# Edits to a nanobody against a DUF6894 family protein

The target was a DUF6894 family protein from Aureimonas altamirensis.

Target sequence: MPLYFFHVAGAVTINDDVGTVLADDHAACLTLVQSTAEVVKDAGDKFCPSAEVRASVVDRDGHSLMQLKLTLMPQRSAPSRR

Starting nanobody (the binder), numbered sequentially along the chain: QVQLQESGGGLVQAGGSLRLSCAASGSIFYIVDMGWYRQAPGKEREFVATISSGGSTDYADSVKGRFTISRDNAKNTVYLQMNSLKPEDTAVYYCAVRAITPNPESLRKDYWGQGTQVTVSS

A model of the two together, with the target as the first chain:
């Protein structure tokens, strides 16, 4: 079973130098999505009012499998009134 | 899998100081909270201090002003500086960590150290 490494950059920084053995690339993809969602849930205050996070999974050779990008951008400006 | 390694306990005279350390290792995606709990003989385990990933701290009333919790996120390590120690601080001190791991069966879980003895003599 292959060894995968999970990294996050941006509003949250995670550097995985241990790795996790998972059944295949599909399992690695699901783990990336699920684990990143838990981080965003717990670290939500670090995202407001704006932030970017990039989470990635790589194999043992350093080849990137995929990346999940999350961006929060403010869209509203308060109107001025006298 | 996450493992916690505690150090820094021992015997100290009242009024003295000790610094506890606890390093978290293993497949860790993100550490949410780190903290310290203690258990004296014949008593239930009680809260001592916690620190969030953002640095927010909380303390039990009995240790406020004497103990300071801190963390080094680059090393996944939490510290407890214990000053002005009293005999009633005698206990086994446990490190606790809430972590998110890239393991589908334990994505979010609490982990506990084995404990380190702190003994404060008169």
């Amino acid at each position: 079973m292959p060894l995968y490494f999970f990294h996050v950059a941006g509003a949250v920084t995670i550097n995985d130098d241990v790795g996790t053995v998972l059944a295949d690339d599909h399992a690695a993809c699901l783990t990336l999505v699920q684990s990143t969602a838990e981080v965003v849930k717990d670290a939500g205050d670090k995202f407001c009012p704006s932030a970017e996070v990039r989470a990635s999974v790589v194999d043992r050779d350093g080849h990137s499998l995929m990346q999940l990008k999350l961006t929060l951008m403010p869209q509203r400006s308060a109107p001025s009134r006298r | 899998q996450v493992q916690l390694q505690e150090s820094g306990g021992g015997l100290v005279q009242a009024g003295g100081s000790l610094r506890l350390s606890c390093a978290a290792s293993g497949s860790i995606f993100y550490i949410v909270d780190m903290g310290w709990y203690r258990q004296a003989p014949g008593k239930e385990r009680e809260f001592v201090a916690t620190i969030s990933s953002g640095g927010s701290t909380d303390y039990a009333d009995s240790v406020k002003g004497r103990f300071t919790i801190s963390r080094d996120n680059a090393k996944n390590t939490v510290y407890l500086q214990m000053n002005s120690l009293k005999p009633e601080d005698t206990a086994v001190y446990y490190c606790a960590v809430r972590a998110i791991t890239p393991n589908p069966e334990s994505l979010r879980k609490d982990y506990w150290g084995q404990g380190t003895q702190v003994t404060v003599s008169s």

All structures and binding effects described here were computed, not measured.

## Trial 1

Changing V to I at position 32, in the binder's CDR1, ranked better and gave the new running best. Both side chains packed against target D42, so that contact alone did not explain the gain. The benefit may have been indirect: binder S53 gained a hydrogen bond to D42, although binder R108 also came near the like-charged target K41.

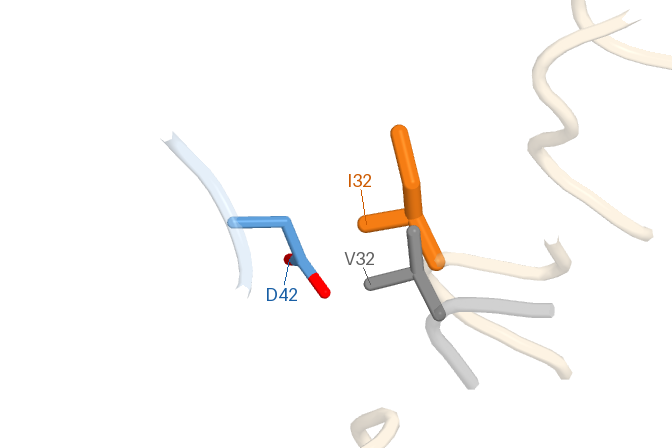
V to I at binder position 32 beside D42, with the old side chain gray, the new one orange and target residues blue. In every panel, a dashed line is a polar contact in that particular model; only those that persist from model to model count as bonds in the text.

## Trial 2

The edit P to D at position 102, in CDR3, was predicted to be very harmful and was dropped. The proline had rested against target F6 and T20, whereas the variant could not be placed reliably on the target. A carboxylate is probably a poor partner for the F6 ring, and the loop may also have missed proline's rigidity.

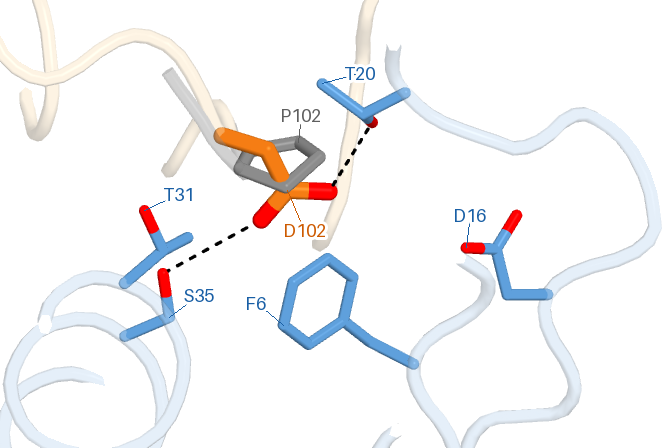
P to D at binder position 102, with target F6, D16, T20, T31 and S35.

## Trial 3

With S to A at position 53, in CDR2, predicted affinity was lower, so serine stayed. Its hydroxyl had formed a hydrogen bond with target D42, while alanine made no lasting contact. The two differ only by that hydroxyl, which suggests the bond was useful.

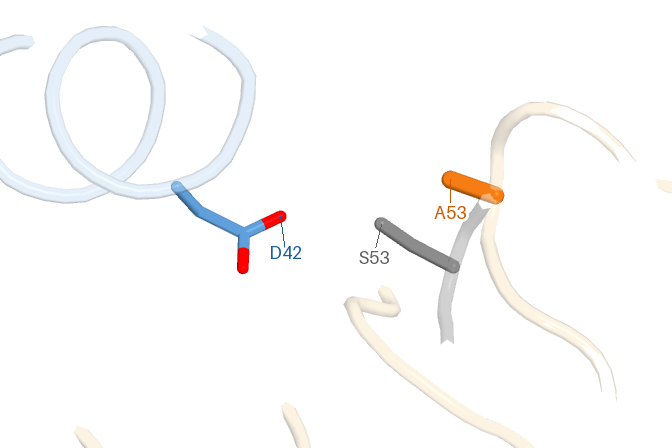
S to A at binder position 53, with target D42.

## Trial 4

Replacing F with N at position 29, in CDR1, came out behind in the prediction and was not kept. The phenyl ring had lain against target F6, V8, I14, S35 and V39, a mostly nonpolar patch spanning strand, loop and helix. The variant's binding mode was uncertain, but a small polar amide would be expected to cover this patch poorly.

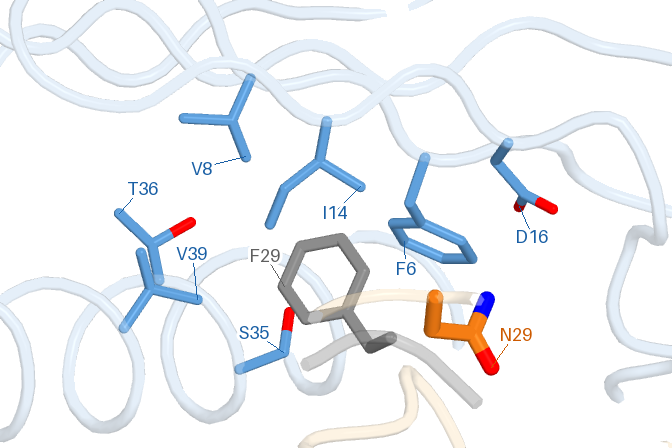
F to N at binder position 29, with target F6, V8, I14, D16, S35, T36 and V39.

## Trial 5

The modelled interaction got stronger with S to R at position 27, in CDR1, and the edit was carried forward. Serine had only grazed target V18 and G19, while arginine packed against V18, presumably helped by its longer reach. Elsewhere, binder P104 gained contact with target T31, but binder F29 lost target V8 and V39, and binder P102 lost target T20. The source of the net gain was therefore uncertain.

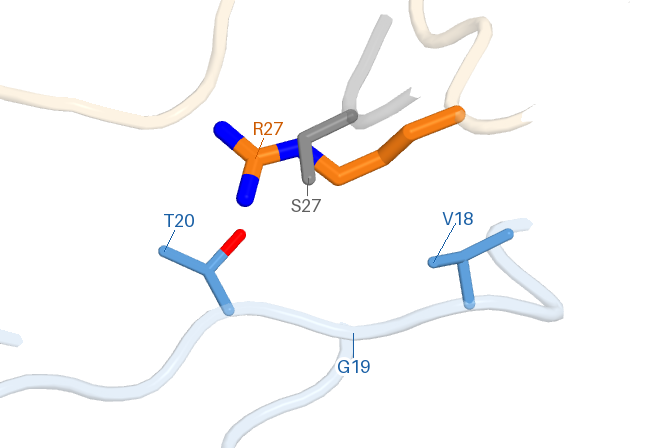
S to R at binder position 27, with target V18, G19 and T20.

## Trial 6

Substituting L with P at position 107, in CDR3, ranked far worse and was discarded. Leucine had packed on Q34 and E38 of the target helix, whereas proline only brushed these residues and S35. Binder R27 also lost target V18, although binder F29 and P102 recovered their earlier contacts. Proline probably lacked the reach to cover the helix and may have distorted the loop.

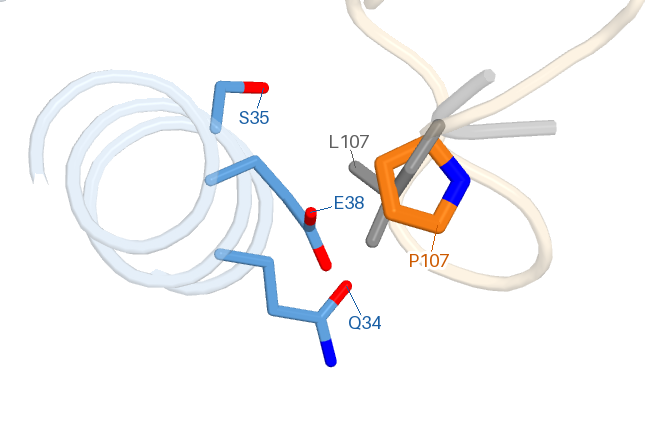
L to P at binder position 107, with target Q34, S35 and E38.

## Trial 7

The edit F to Y at position 29 was predicted to be helpful and joined the running best. Tyrosine kept the packing on target F6 and I14, exchanged S35 for D16, and added a hydrogen bond to the F6 backbone. The site thus appeared to suit an aromatic ring with a polar tip.

Other changes may have contributed. Binder R27 formed a salt bridge with target D16, binder P102 made a backbone hydrogen bond to target T20, and binder P104 packed on target L22. Binder I100 and L107 lost contact with target S35 and E38, respectively.

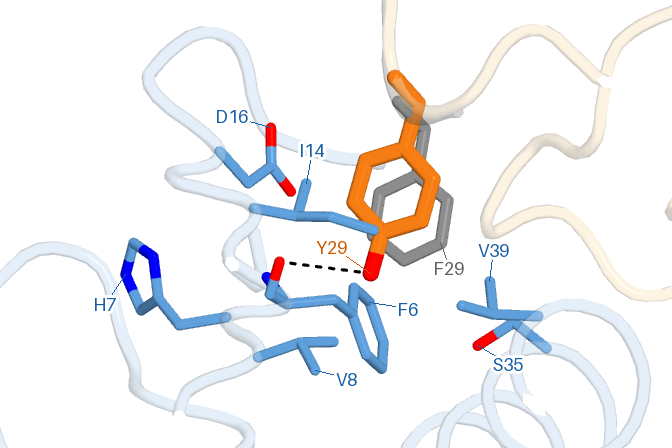
F to Y at binder position 29, with target F6, H7, V8, I14, D16, S35 and V39.

## Trial 8

Changing L to R at position 107 was predicted to be harmless but no improvement, and leucine was retained. Arginine preserved the packing on target Q34 and S35 and added E38, so its long aliphatic stem could apparently stand in for leucine. Meanwhile, binder R27 moved its salt bridge from target D16 to D17 and lost hydrogen bonds to T20 and the G19 backbone, perhaps offsetting any gain.

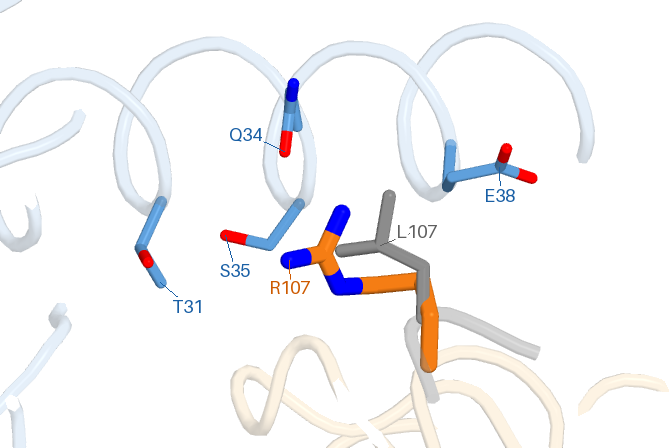
L to R at binder position 107, with target T31, Q34, S35 and E38.

## Trial 9

Predicted affinity was much lower with N to Y at position 103, in CDR3, and the edit was set aside. Asparagine had made only glancing contact with target T31, yet the tyrosine variant had no dependable placement. Since there was little contact to lose, the bulky ring may have crowded the interface or altered the loop.

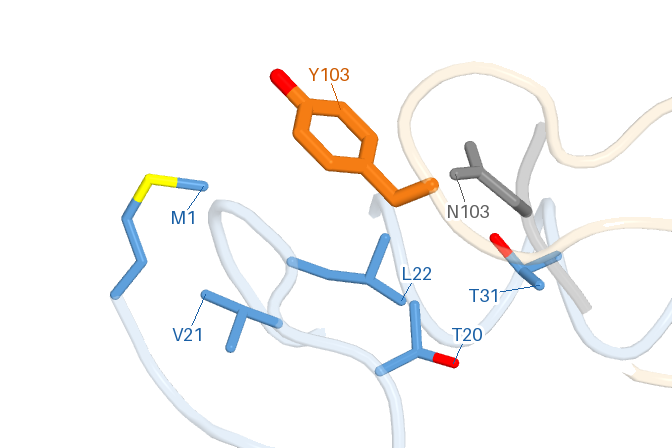
N to Y at binder position 103, with target M1, T20, V21, L22 and T31.

## Trial 10

The variant with Y to G at position 29 came out far behind in the prediction, so tyrosine remained. Glycine had no side chain to pack on target F6, I14 and D16 or to reach the F6 backbone, and no convincing complex emerged. Together with the asparagine result, this pointed to the aromatic ring as an anchor.

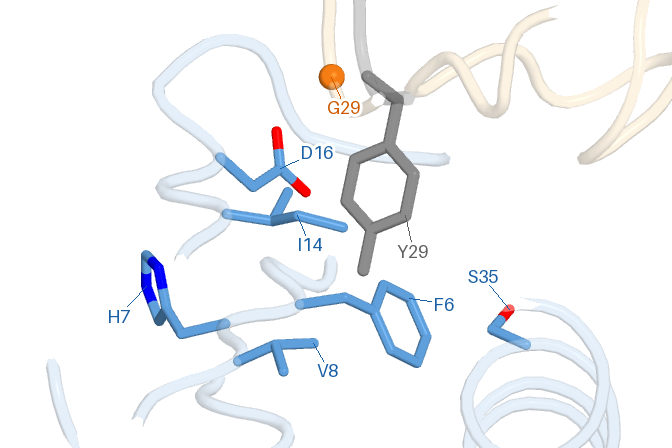
Y to G at binder position 29, with target F6, H7, V8, I14, D16 and S35.

## Trial 11

Exchanging Y for H at position 30, in CDR1, weakened the modelled interaction and was not adopted. Tyrosine had packed on target I14, V39 and D42 and hydrogen-bonded to D42. Histidine kept that bond and the I14 contact, but its smaller ring apparently could not cover V39 and D42. Binder R27 also lost its bonds to target D16 and T20, while binder L107 gained contact with target E38.

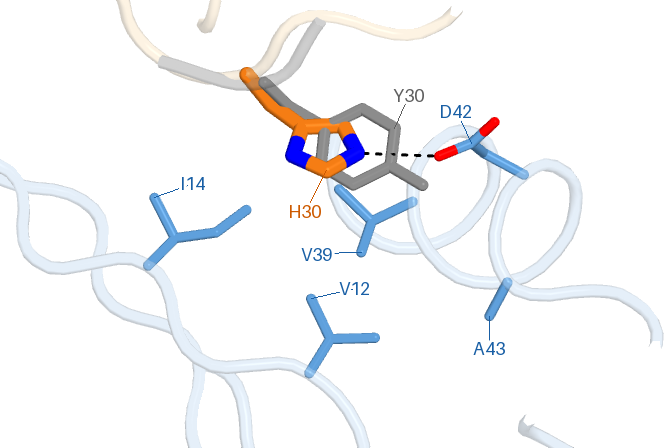
Y to H at binder position 30, with target V12, I14, V39, D42 and A43.

## Trial 12

The edit I to Y at position 100, in CDR3, ranked much worse and was rejected. Isoleucine had sat against E38 and V39 of the target helix. Tyrosine packed on S35 and V39 and hydrogen-bonded to E38, but the binder shifted on the target. Binder R27 lost target D16, V18 and G19 and paired with D17, while binder Y29 gained hydrogen bonds to target D16 and the D17 backbone. The larger ring probably did not fit the original arrangement, and the new bonds did not compensate.

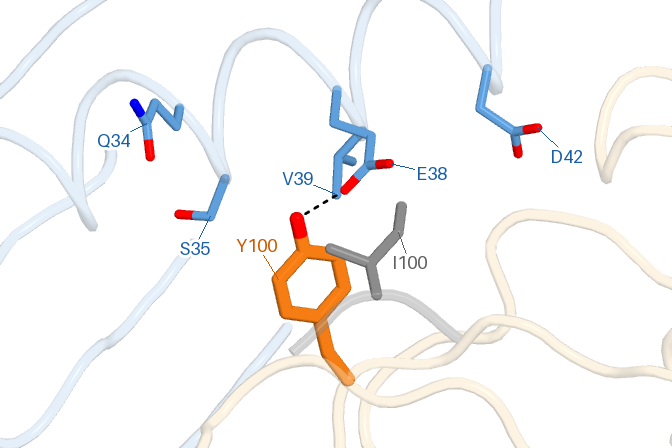
I to Y at binder position 100, with target Q34, S35, E38, V39 and D42.

## Trial 13

With N to A at position 103, predicted affinity was essentially unchanged, and the running best kept asparagine. Alanine skimmed target T20 and T31, much as asparagine had skimmed T31. Binder P102 gained contact with target S35, and binder P104 lost target T31. The amide seemed dispensable, supporting bulk as the problem with tyrosine here.

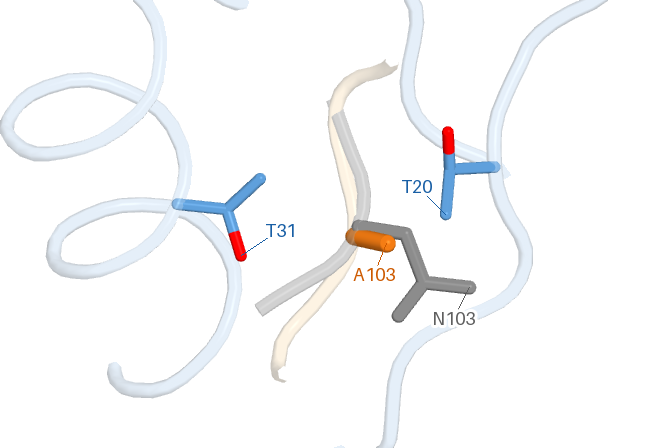
N to A at binder position 103, with target T20 and T31.

## Trial 14

Changing Y to L at position 30 was predicted to be very harmful, and the edit was abandoned. The variant's position on the target was unresolved. Leucine could in principle pack on target I14 and V39, but it lacks the flat ring and cannot replace tyrosine's hydrogen bond to target D42.

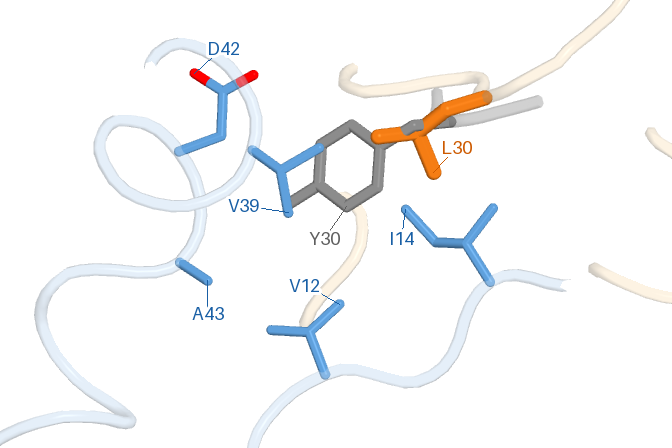
Y to L at binder position 30, with target V12, I14, V39, D42 and A43.

## Trial 15

The modelled interaction became much weaker with Y to I at position 30, leaving the running best unchanged. Again, no trustworthy binding mode was found. Both aliphatic replacements fared worse than histidine, suggesting that this position needed a ring, a hydrogen bond to target D42, or both.

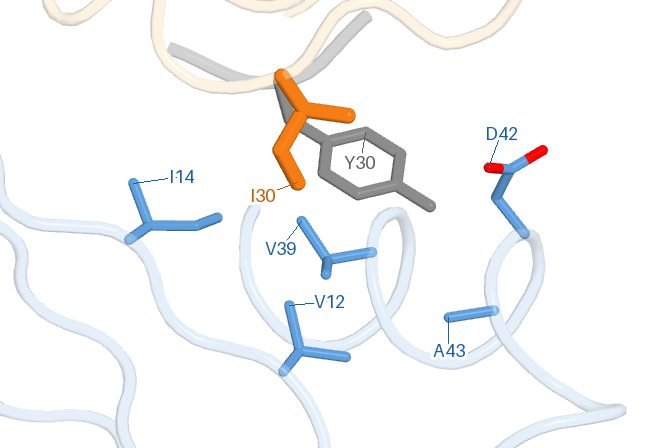
Y to I at binder position 30, with the variant laid onto the earlier design's pose beside target V12, I14, V39, D42 and A43.

## Trial 16

The edit I to A at position 32 ranked about level with the running best and was not carried forward. Alanine still packed on target D42, so side-chain size seemed to matter little in this background. Binder S56 gained a hydrogen bond to target D45, and binder N103 packed on target T20. Possibly balancing these gains, binder D33 approached the like-charged D42 and binder R27 lost its hydrogen bond to T20.

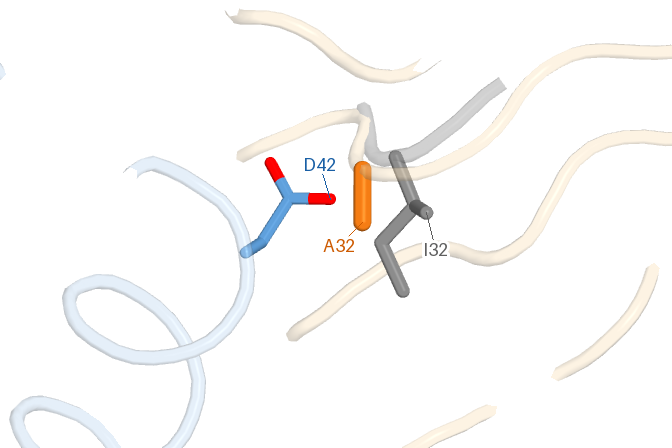
I to A at binder position 32, with target D42.

## Trial 17

Replacing P with I at position 102 lowered predicted affinity, so proline was kept. Isoleucine packed on target F6, T20 and T31, but proline's backbone hydrogen bond to T20 disappeared, and binder Y29 lost contact with target D16. A nonpolar residue was less damaging than aspartate had been, yet the loop shape set by proline seemed more valuable than extra packing.

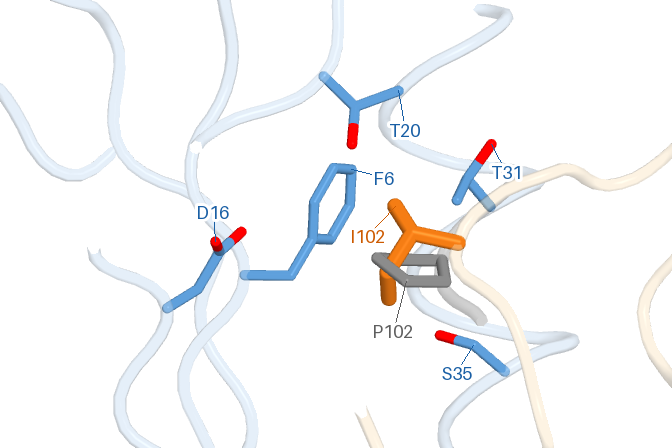
P to I at binder position 102, with target F6, D16, T20, T31 and S35.

## Trial 18

The edit R to E at position 98, in CDR3, came out ahead in the prediction and became the running best. Neither residue made persistent contact with the target, so direct contacts did not explain the result. Binder N103 and L107 gained packing on target T20 and E38, respectively, while binder P104 lost target T31. The charge reversal may have changed how CDR3 settled.

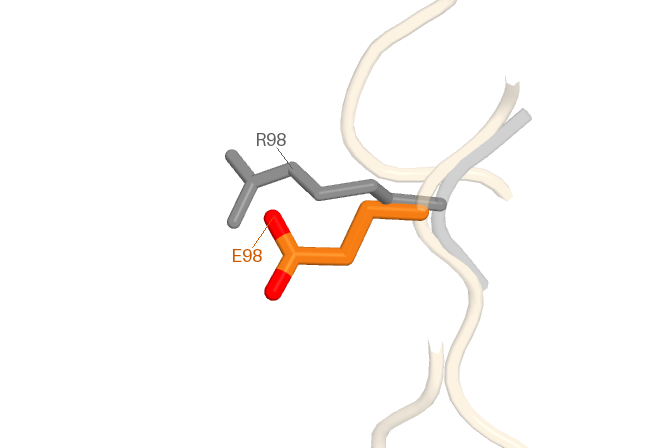
R to E at binder position 98, with no target residue close enough to be drawn.

## The final design and what the predictions favor

The best design overall combined S to R at position 27, F to Y at position 29, V to I at position 32 and R to E at position 98. It ranked far better than the start, and its interface was predicted with confidence.

Final sequence: QVQLQESGGGLVQAGGSLRLSCAASGRIYYIIDMGWYRQAPGKEREFVATISSGGSTDYADSVKGRFTISRDNAKNTVYLQMNSLKPEDTAVYYCAVEAITPNPESLRKDYWGQGTQVTVSS

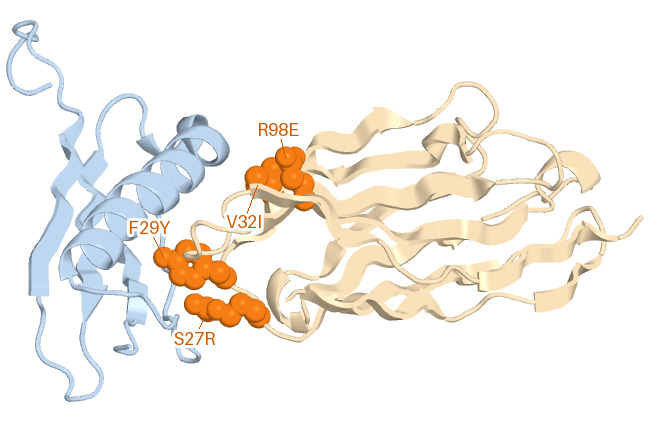
The final complex, with the target pale blue, the binder pale orange and side chains that differ from the start as orange spheres.

In CDR1, the predictions favored aromatic rings with polar tips: binder Y29 against target F6, I14 and D16, and binder Y30 across target I14, V39 and D42. They also favored a long, basic residue at binder position 27, reaching the target loop from D16 to T20. In CDR2, a hydroxyl at position 53 was preferred beside target D42.

In CDR3, the predictions favored a compact hydrophobic residue at position 100 against the target helix, proline at 102 beside target F6 and T20, and leucine or arginine at 107 along the helix. Glutamate was preferred to arginine at binder position 98, for unclear reasons. Binder P104 on target L22 and the salt bridge from binder R108 to target E38 were part of the final interface but were never tested by an edit.

Binder positions 32 and 103 tolerated alanine. The predictions argued against losing the ring at 29, replacing tyrosine at 30, placing a bulky aromatic at 100 or 103, replacing proline at 102, especially with an acid, and introducing proline at 107.